# Reading a minibinder interface on a DUF1684 protein

A phenylalanine in a loop of the target, a DUF1684 domain-containing protein from Microbacteriaceae, was the landmark of this site. The starting design, a helical minibinder of 66 residues, lay against that loop and reached onto a neighbouring helix and several strands.

Target sequence: MTDTTTDPARSAAADPDALAAYDSWHRARLAAVTSPFGSLALIQTTWLEPGREVSDLEALEGQPDTVQLTRIERISLDTGEPEHGYRLWDSASPKNQAFEDIEVYPYAPEWILEGRFERVDDDRVIPFEHIADAGRTRELPVPGDIVVEIEGEEVRLSAFADGDRLQLVFADATTGRESYAPSRFLFIPRPDGDGPVTLDFTRAVVPPCGFSDWMNCPLPPAGNRLTAAVRAGERRVVYRDEA

Starting binder: SMSEAVEFLDFALQLQEDKPVYKTLKELKEIVLAGDVEKAEELAKSKSGRLRRSLEIAVDMFKEGQ

Computed backbone of the complex, before any changes:
């Protein structure tokens, strides 16, 4: 009859300092998604026709006093010219009011992986498909490759640079079954050059598109679609009773 | 704590495309990393509306346990 009482997840979670840091990160995560500029507050994204200008007053017409506006810009995939737009944010949004929690896997420190960053070229770009662009791509800066061993296999990952961080957009065997589809994100500090890098998948997040219909999130390139089941980090957004 | 406030600000920065809002959030992150509570409070108080409320969340986290 007897069985092993050792659970790898429980053994790995014996470090109380690591667990406390994870709990602190998770609290910051929950505060961020419910904050005034968090994903749950985003209720509209509007892109304007070329040359069209809309004042703040005009854009806010008919909106409650709780709504605030920010300005955005991008390059049009249709014309190649700059586009301007705005977003409306409401901390009293229906989604923010209904939000209950982000469902997470049990803390899984075995998914804190050590890899290597291999610098290629700070100006290198890689095309990423985005969820709202109907199969078209936008080029994002990928200054190097992340090389890591996952379940005995070497994997080469593309994480794009955004400021002082790299953003890994990935899918794995849990995607669409146990965790949010089509992807999750992982952020790491941007390396200065070749060297070690930590991929802490316990901090994998549901993308902003899992919280708002008004975002256009990148999708994982083929090399970022893992065959392993990464049972760590966030799984899905939970809303209280929708009756 | 400093680390919790930095984590919050990093999440906020990931969503912000509005350049003045982004600059202000980044400025607060630098002040928090420098450990300067008074300057962090002063920056938050210099803003209004939704931006001020977001900055105040980070400042409160920063001050907790200080």
């Amino acid at each position: 009859m007897t069985d092993t009482t050792t659970d790898p997840a429980r053994s790995a979670a014996a470090d109380p300092d690591a667990l406390a840091a994870y709990d602190s990160w998770h609290r910051a995560r929950l505060a961020a998604v419910t904050s005034p500029f968090g994903s749950l507050a985003l209720i509209q994204t509007t892109w304007l026709e070329p040359g069209r200008e809309v004042s703040d007053l005009e854009a806010l017409e008919g909106q409650p006093d709780t709504v605030q506006l920010t300005r955005i810009e991008r390059i049009s995939l249709d014309t190649g010219e700059p586009e301007h737009g705005y977003r409306l944010w409401d901390s009293a949004s229906p989604k923010n009011q209904a939000f209950e929690d982000i469902e997470v896997y049990p803390y899984a420190p075995e998914w804190i992986l050590e890899g290597r960053f291999e610098r290629v070229d700070d100006d290198r770009v890689i095309p990423f498909e985005h969820i709202a662009d109907a199969g078209r791509t936008r080029e994002l800066p990928v200054p190097g490759d992340i090389v890591v061993e996952i379940e005995g296999e070497e994997v080469r990952l593309s994480a794009f640079a955004d400021g002082d961080r790299l953003q890994l957009v990935f899918a794995d065997a849990t995607t669409g079954r146990e965790s949010y589809a089509p992807s999750r994100f992982l952020f790491i500090p941007r390396p200065d050059g070749d060297g070690p890098v930590t991929l802490d998948f316990t901090r994998a997040v549901v993308p902003p598109c899992g919280f708002s219909d008004w975002m256009n999130c990148p999708l994982p390139p083929a090399g970022n679609r893992l065959t392993a089941a990464v049972r760590a980090g966030e799984r899905r957004v939970v809303y209280r009773d929708e009756a | 704590s400093m680390s919790e406030a930095v984590e919050f600000l990093d999440f906020a920065l990931q969503l912000q495309e509005d350049k003045p809002v982004y600059k202000t959030l980044k400025e607060l992150k630098e002040i928090v990393l420098a450990g300067d509570v008074e300057k962090a409070e002063e920056l938050a108080k210099s803003k209004s509306g939704r931006l001020r409320r977001s900055l105040e969340i980070a400042v409160d986290m920063f001050k907790e346990g200080q």

Every structure here was predicted, and every binding outcome was computed from those structures rather than measured. In each round, a script edited the current lead, meaning the best design up to that point.

## Round 1: F11→G

Binder F11, in helix 1, rested against W25, A28, R29 and A32 of the target helix. The predicted call on F11→G was a large loss of binding. The variant could not be placed reliably on the target. Glycine has no side chain and favors flexibility, so it probably both emptied a nonpolar contact and loosened helix 1. The start remained the current lead.

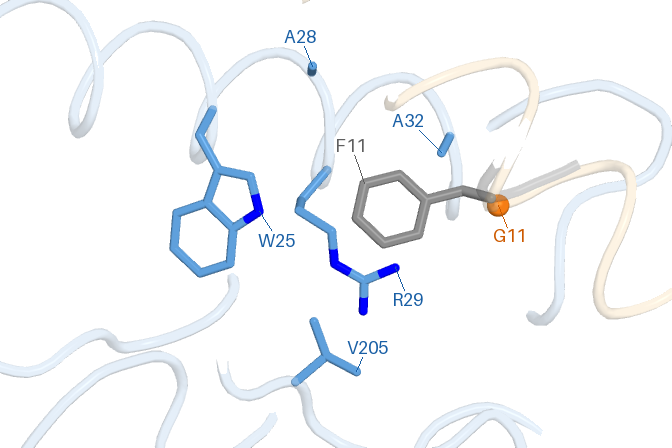
Binder F11→G beside target W25, A28, R29, A32 and V205, with the old side chain gray, the new residue orange and the target residues blue. Each close-up shows one of several predicted models, with close polar atoms joined by dashes; only those that persist from model to model count as bonds in the text.

## Round 2: F8→N

One turn earlier, binder F8 covered target A31, A32 and S35. Modelled engagement of the target by the F8→N variant waned sharply, and no trustworthy arrangement emerged. Alanine methyl groups offer an amide no hydrogen bonds, so the small, polar asparagine was probably a poor substitute for the ring. The edit was dropped.

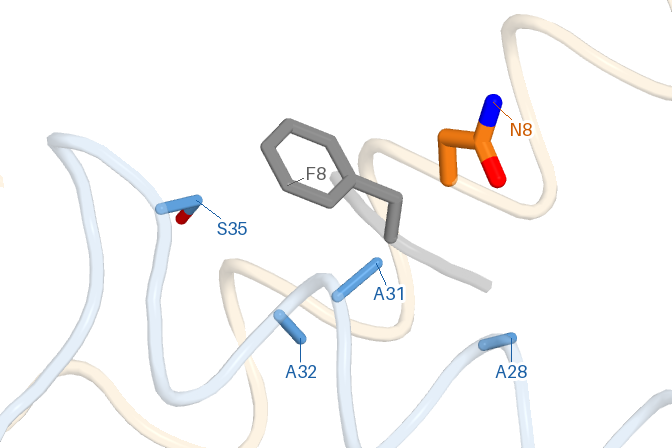
Binder F8→N near target A28, A31, A32 and S35.

## Round 3: L15→K and Q16→N

Binder L15, at the end of helix 1, contacted target G38, S39 and P208, while Q16 in the following loop grazed target T70 and the landmark F37. Put simply, the pair made the binder stick less tightly in the prediction.

K15 only brushed target S39 and P208, N16 found no consistent partner, and binder E7 lost its salt bridge to target R203. A charge may have been unwelcome on this largely nonpolar patch, although the two edits were not separated. Neither was kept.

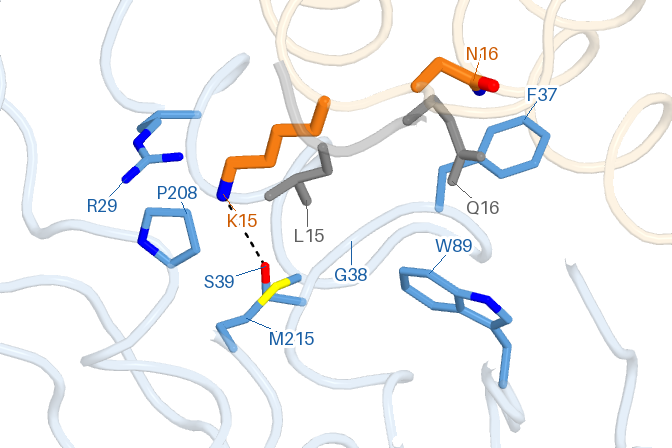
Binder L15→K and Q16→N, with target residues including F37, G38, S39 and P208.

## Round 4: F8→N and E17→D

Binder F8 lay over target A31, A32 and S35, and binder loop residue E17 touched target I72 and formed a salt bridge with R87. After both edits, predicted affinity was far lower, and the pair was discarded. The binder's placement was again uncertain. F8→N had done as much alone, so the effect of shortening the acidic side chain could not be read.

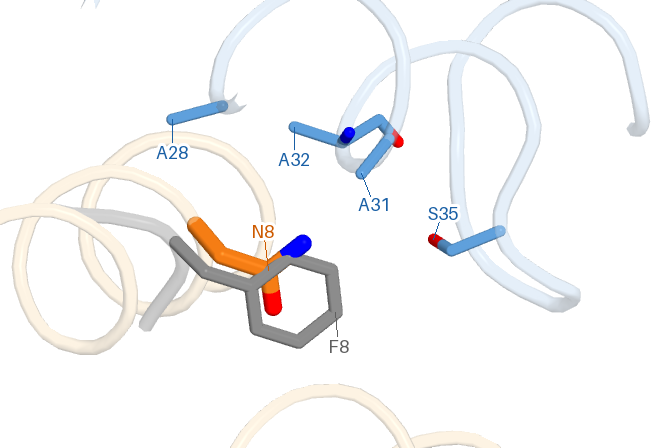
The F8→N edit of this pair, beside target A28, A31, A32 and S35.

## Round 5: F8→I and R50→H

Binder F8 faced the target's alanine patch. Binder R50, in helix 4, lay along target P36, F37, Q68, W89 and D90, hydrogen bonding to the backbones of P36 and T66 and, through its own backbone, to Q68. According to the structural model, the two edits greatly decreased binding.

I8 no longer reached target S35, and H50 lost T66 and D90. The whole binder shifted, parting its F11 from target W25 and its L15 from P208. That shift plausibly explained the loss, but either edit could have caused it. The current lead stayed.

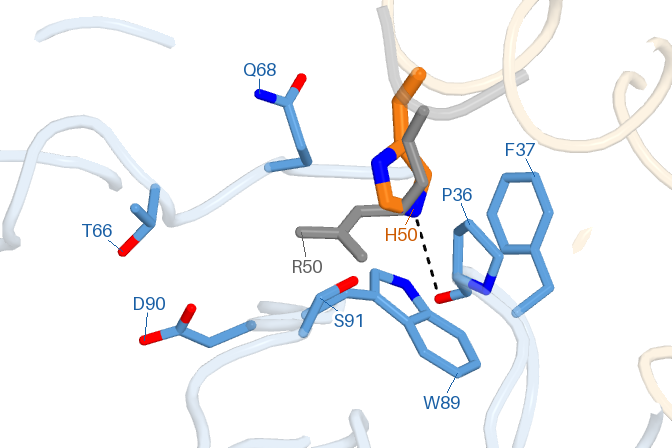
Binder R50→H among target P36, F37, T66, Q68, W89, D90 and S91.

## Round 6: L15→I

Binder L15 sat against target G38, S39 and P208. For L15→I, the prediction was greatly enhanced binding. I15 kept G38 and P208, gave up S39, and reached target W89 and M215. Isoleucine is as nonpolar as leucine but branches closer to the backbone, a shape that apparently fitted these hydrophobic neighbours better. This variant became the current lead.

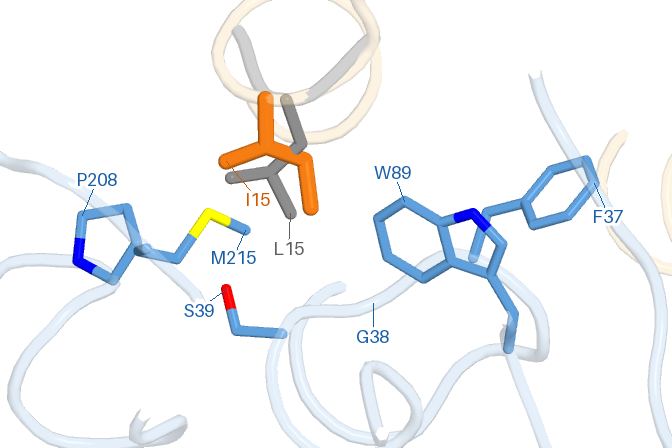
Binder L15→I with target F37, G38, S39, W89, P208 and M215.

## Round 7: M61→F

Binder M61, in helix 4, made only glancing contact with target A28 and A31. Computed engagement by the M61→F variant intensified. The ring settled against target R27, A28 and A31, while binder E4 gained contact with S24 and binder E64 formed a salt bridge to R27. A rigid, flat side chain probably covered this shallow surface better than flexible methionine. The edit was carried forward.

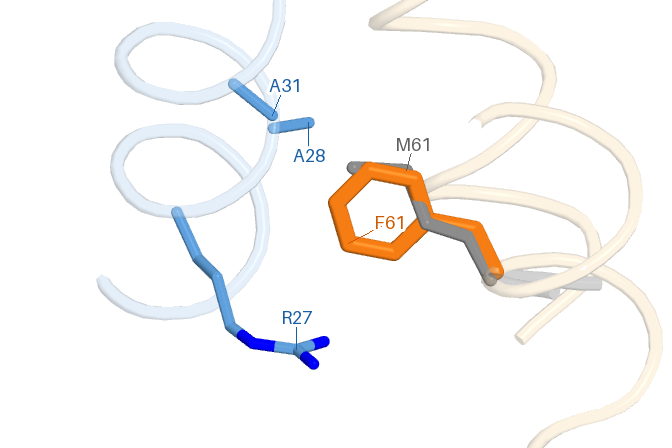
Binder M61→F beside target R27, A28 and A31.

## Round 8: Q14→H

In the current lead, Q14 of helix 1 touched target F187 and P208. With Q14→H, the binder was expected to stick about as before. H14 added contact with target F185 and a hydrogen bond to Q167. Elsewhere, binder R50 gained a hydrogen bond to target S91 and binder L51 lost F37. The added contacts brought no clear benefit, and Q14 stayed.

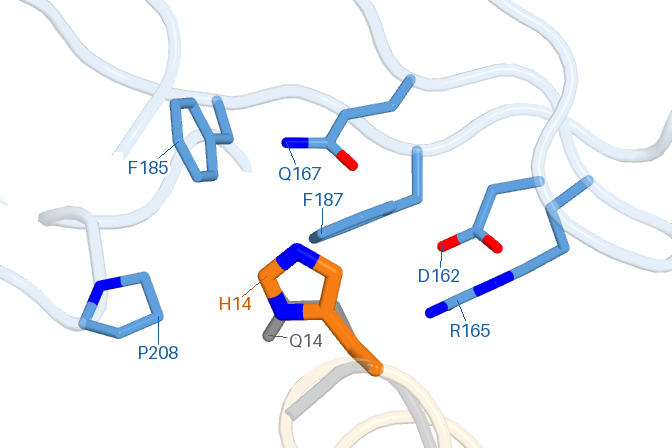
Binder Q14→H, with target residues including Q167, F185, F187 and P208.

## Round 9: D18→N and F61→N

Binder loop residue D18 touched target T70 and hydrogen bonded to the R71 backbone, while binder F61 covered R27, A28 and A31. After these edits, modelled affinity was much lower. N18 kept T70 without the hydrogen bond, and N61 had no lasting contact with the target. Losing the ring seemed the likelier cause, though this round alone could not establish that. Both edits were dropped.

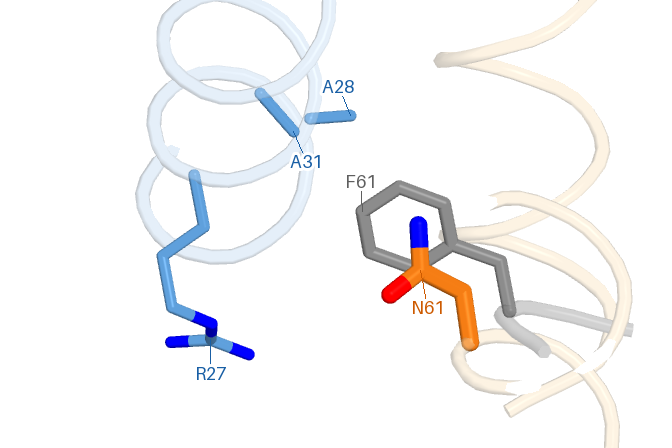
Binder F61→N beside target R27, A28 and A31.

## Round 10: D10→N and R50→H

Binder D10, in helix 1, contacted target R165 but sat near D164, another negative charge. Binder R50 lay against target P36, F37, T66 and Q68. The structural model indicated that the pair increased binding, and both edits entered the current lead.

N10 kept R165 without the charge conflict. H50 gained contact with target W89 and S91, including a hydrogen bond to the W89 backbone, and binder R53 engaged P36 and S91. Relieved repulsion, a better-seated ring or both may have helped. H50 had also appeared in round 5, so that loss could not be read as a general rule against histidine here.

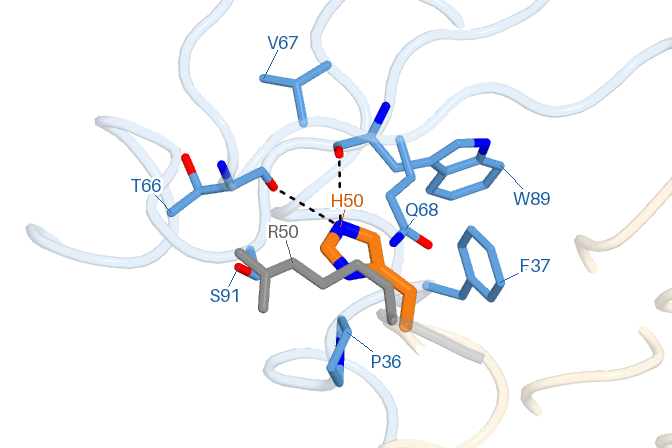
Binder R50→H, with target residues including P36, F37, Q68, W89 and S91.

## Round 11: K19→R

Binder K19, in helix 2, formed a salt bridge with target E73. The predicted call on K19→R was essentially no effect on binding. Arginine made the same bridge, suggesting that either positive side chain served. K19 was retained.

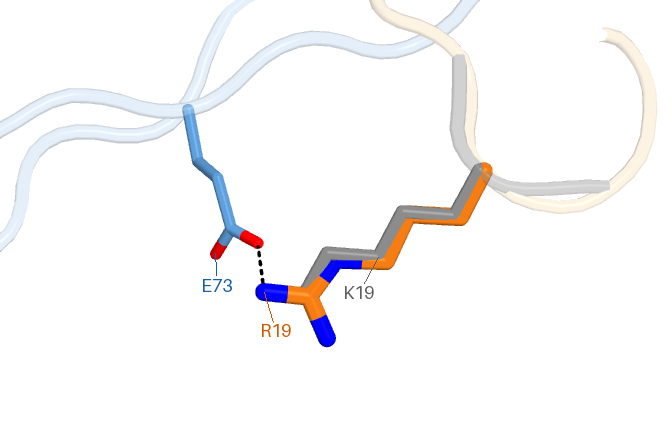
Binder K19→R beside target E73.

## Round 12: F8→I

Binder F8 still covered target A31, A32 and S35. Predicted engagement by the F8→I variant waned. I8 touched target A28 and A31 instead, and farther along the helix binder I15 lost G38, S39 and P208. The ring therefore seemed to help seat helix 1 as a whole, which nonpolar character alone did not achieve. F8 stayed.

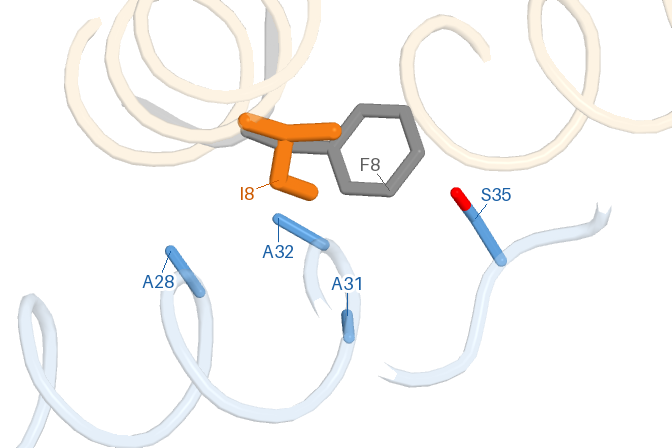
Binder F8→I near target A28, A31, A32 and S35.

## Round 13: R53→A

Binder R53, in helix 4, leaned on target P36 and hydrogen bonded to S91. In short, R53→A left the modelled binder sticking about as tightly as before. Alanine lost the bond and only skimmed P36. Exposed hydrogen bonds compete with water, which may explain why this one was dispensable. The current lead was unchanged.

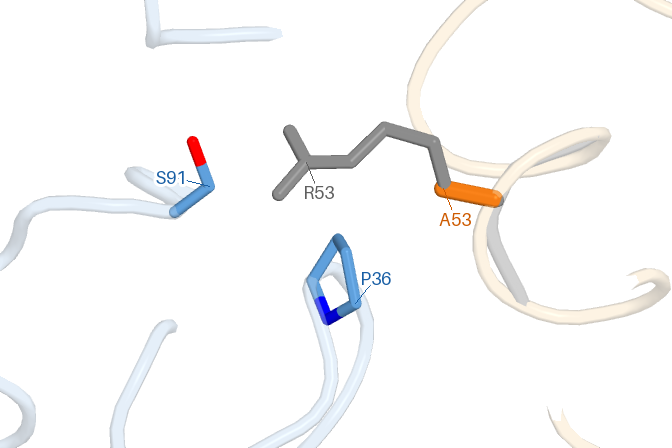
Binder R53→A beside target P36 and S91.

## Round 14: L51→V and F61→W

In helix 4, binder L51 lightly brushed target F37 and Q68, and F61 lay over target R27, A28 and A31. After both edits, computed affinity was lower.

V51 made firmer contact with F37, but W61 lost A28, and the bridge from binder E64 to target R27 disappeared. Binder H50 also traded its backbone partner W89 for P36. Tryptophan may have been too bulky, or valine less suited to the helix. Neither edit was kept.

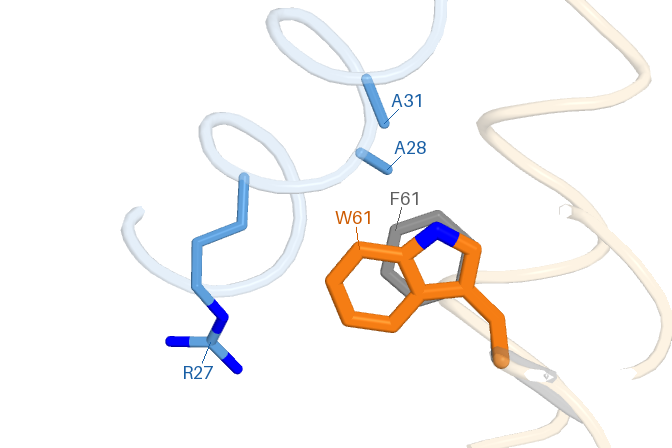
Binder F61→W beside target R27, A28 and A31.

## Round 15: E4→Q and F8→I

Binder E4, early in helix 1, touched target S24 and formed a salt bridge with R27, while binder F8 covered A31, A32 and S35. In the structural model, the pair decreased binding and was set aside.

Q4 exchanged the bridge for hydrogen bonds to S24, I8 touched only A28, and binder I15 again lost G38, S39 and P208. The resemblance to round 12 suggested that F8→I could account for the loss, leaving the effect of E4→Q unclear.

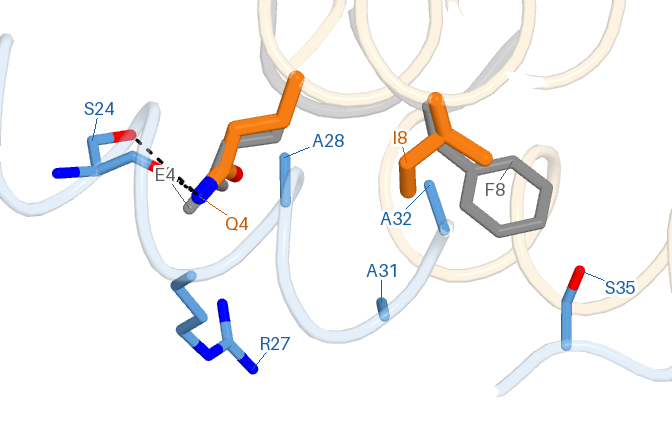
Binder E4→Q and F8→I along target S24, R27, A28, A31, A32 and S35.

## Round 16: D18→N

Binder D18 contacted target T70 and hydrogen bonded to the backbone of R71. The prediction for D18→N was no appreciable change in binding, so D18 stayed. N18 preserved both interactions, implying that the charge mattered little. This also pointed to F61→N as the main problem in round 9, although the current lead had changed since then.

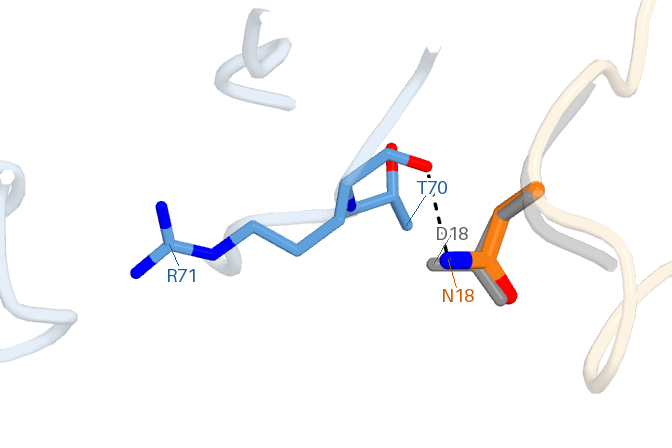
Binder D18→N beside target T70 and R71.

## The best design

The lead from round 10 ranked best overall. It carried D10→N, L15→I, R50→H and M61→F, and was predicted to bind far better than the start, with a confidently modelled interface.

Final binder: SMSEAVEFLNFALQIQEDKPVYKTLKELKEIVLAGDVEKAEELAKSKSGHLRRSLEIAVDFFKEGQ

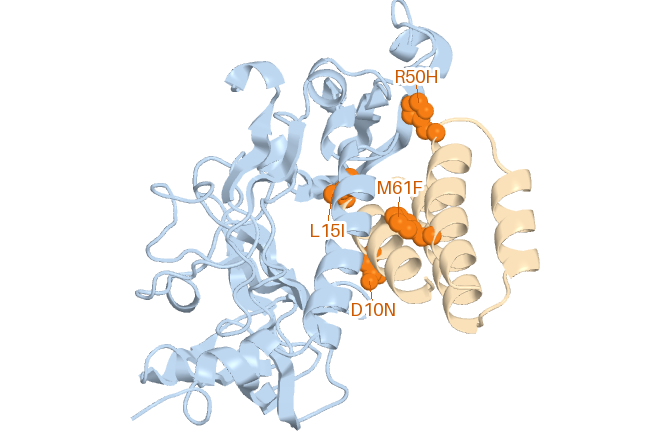
The whole final complex, with the target pale blue, the binder pale orange and side chains that differ from the start as orange spheres.

## What this target wants from a binder

The predictions favored phenylalanines at binder positions 8, 11 and 61 to cover the target's alanine-rich helix, and isoleucine at 15 to reach target W89, P208 and M215. They also favored, as a pair, neutral asparagine at 10 near target D164 and histidine at 50 against target F37 and W89. Binder positions 14, 18, 19 and 53 tolerated the substitutions tried.

The clearest things to avoid were glycine at 11 and asparagine or isoleucine at 8. Lysine at 15 and asparagine or tryptophan at 61 also looked unfavorable, though each appeared only alongside another edit. Overall, predicted binding depended more on well-shaped nonpolar side chains than on extra hydrogen bonds.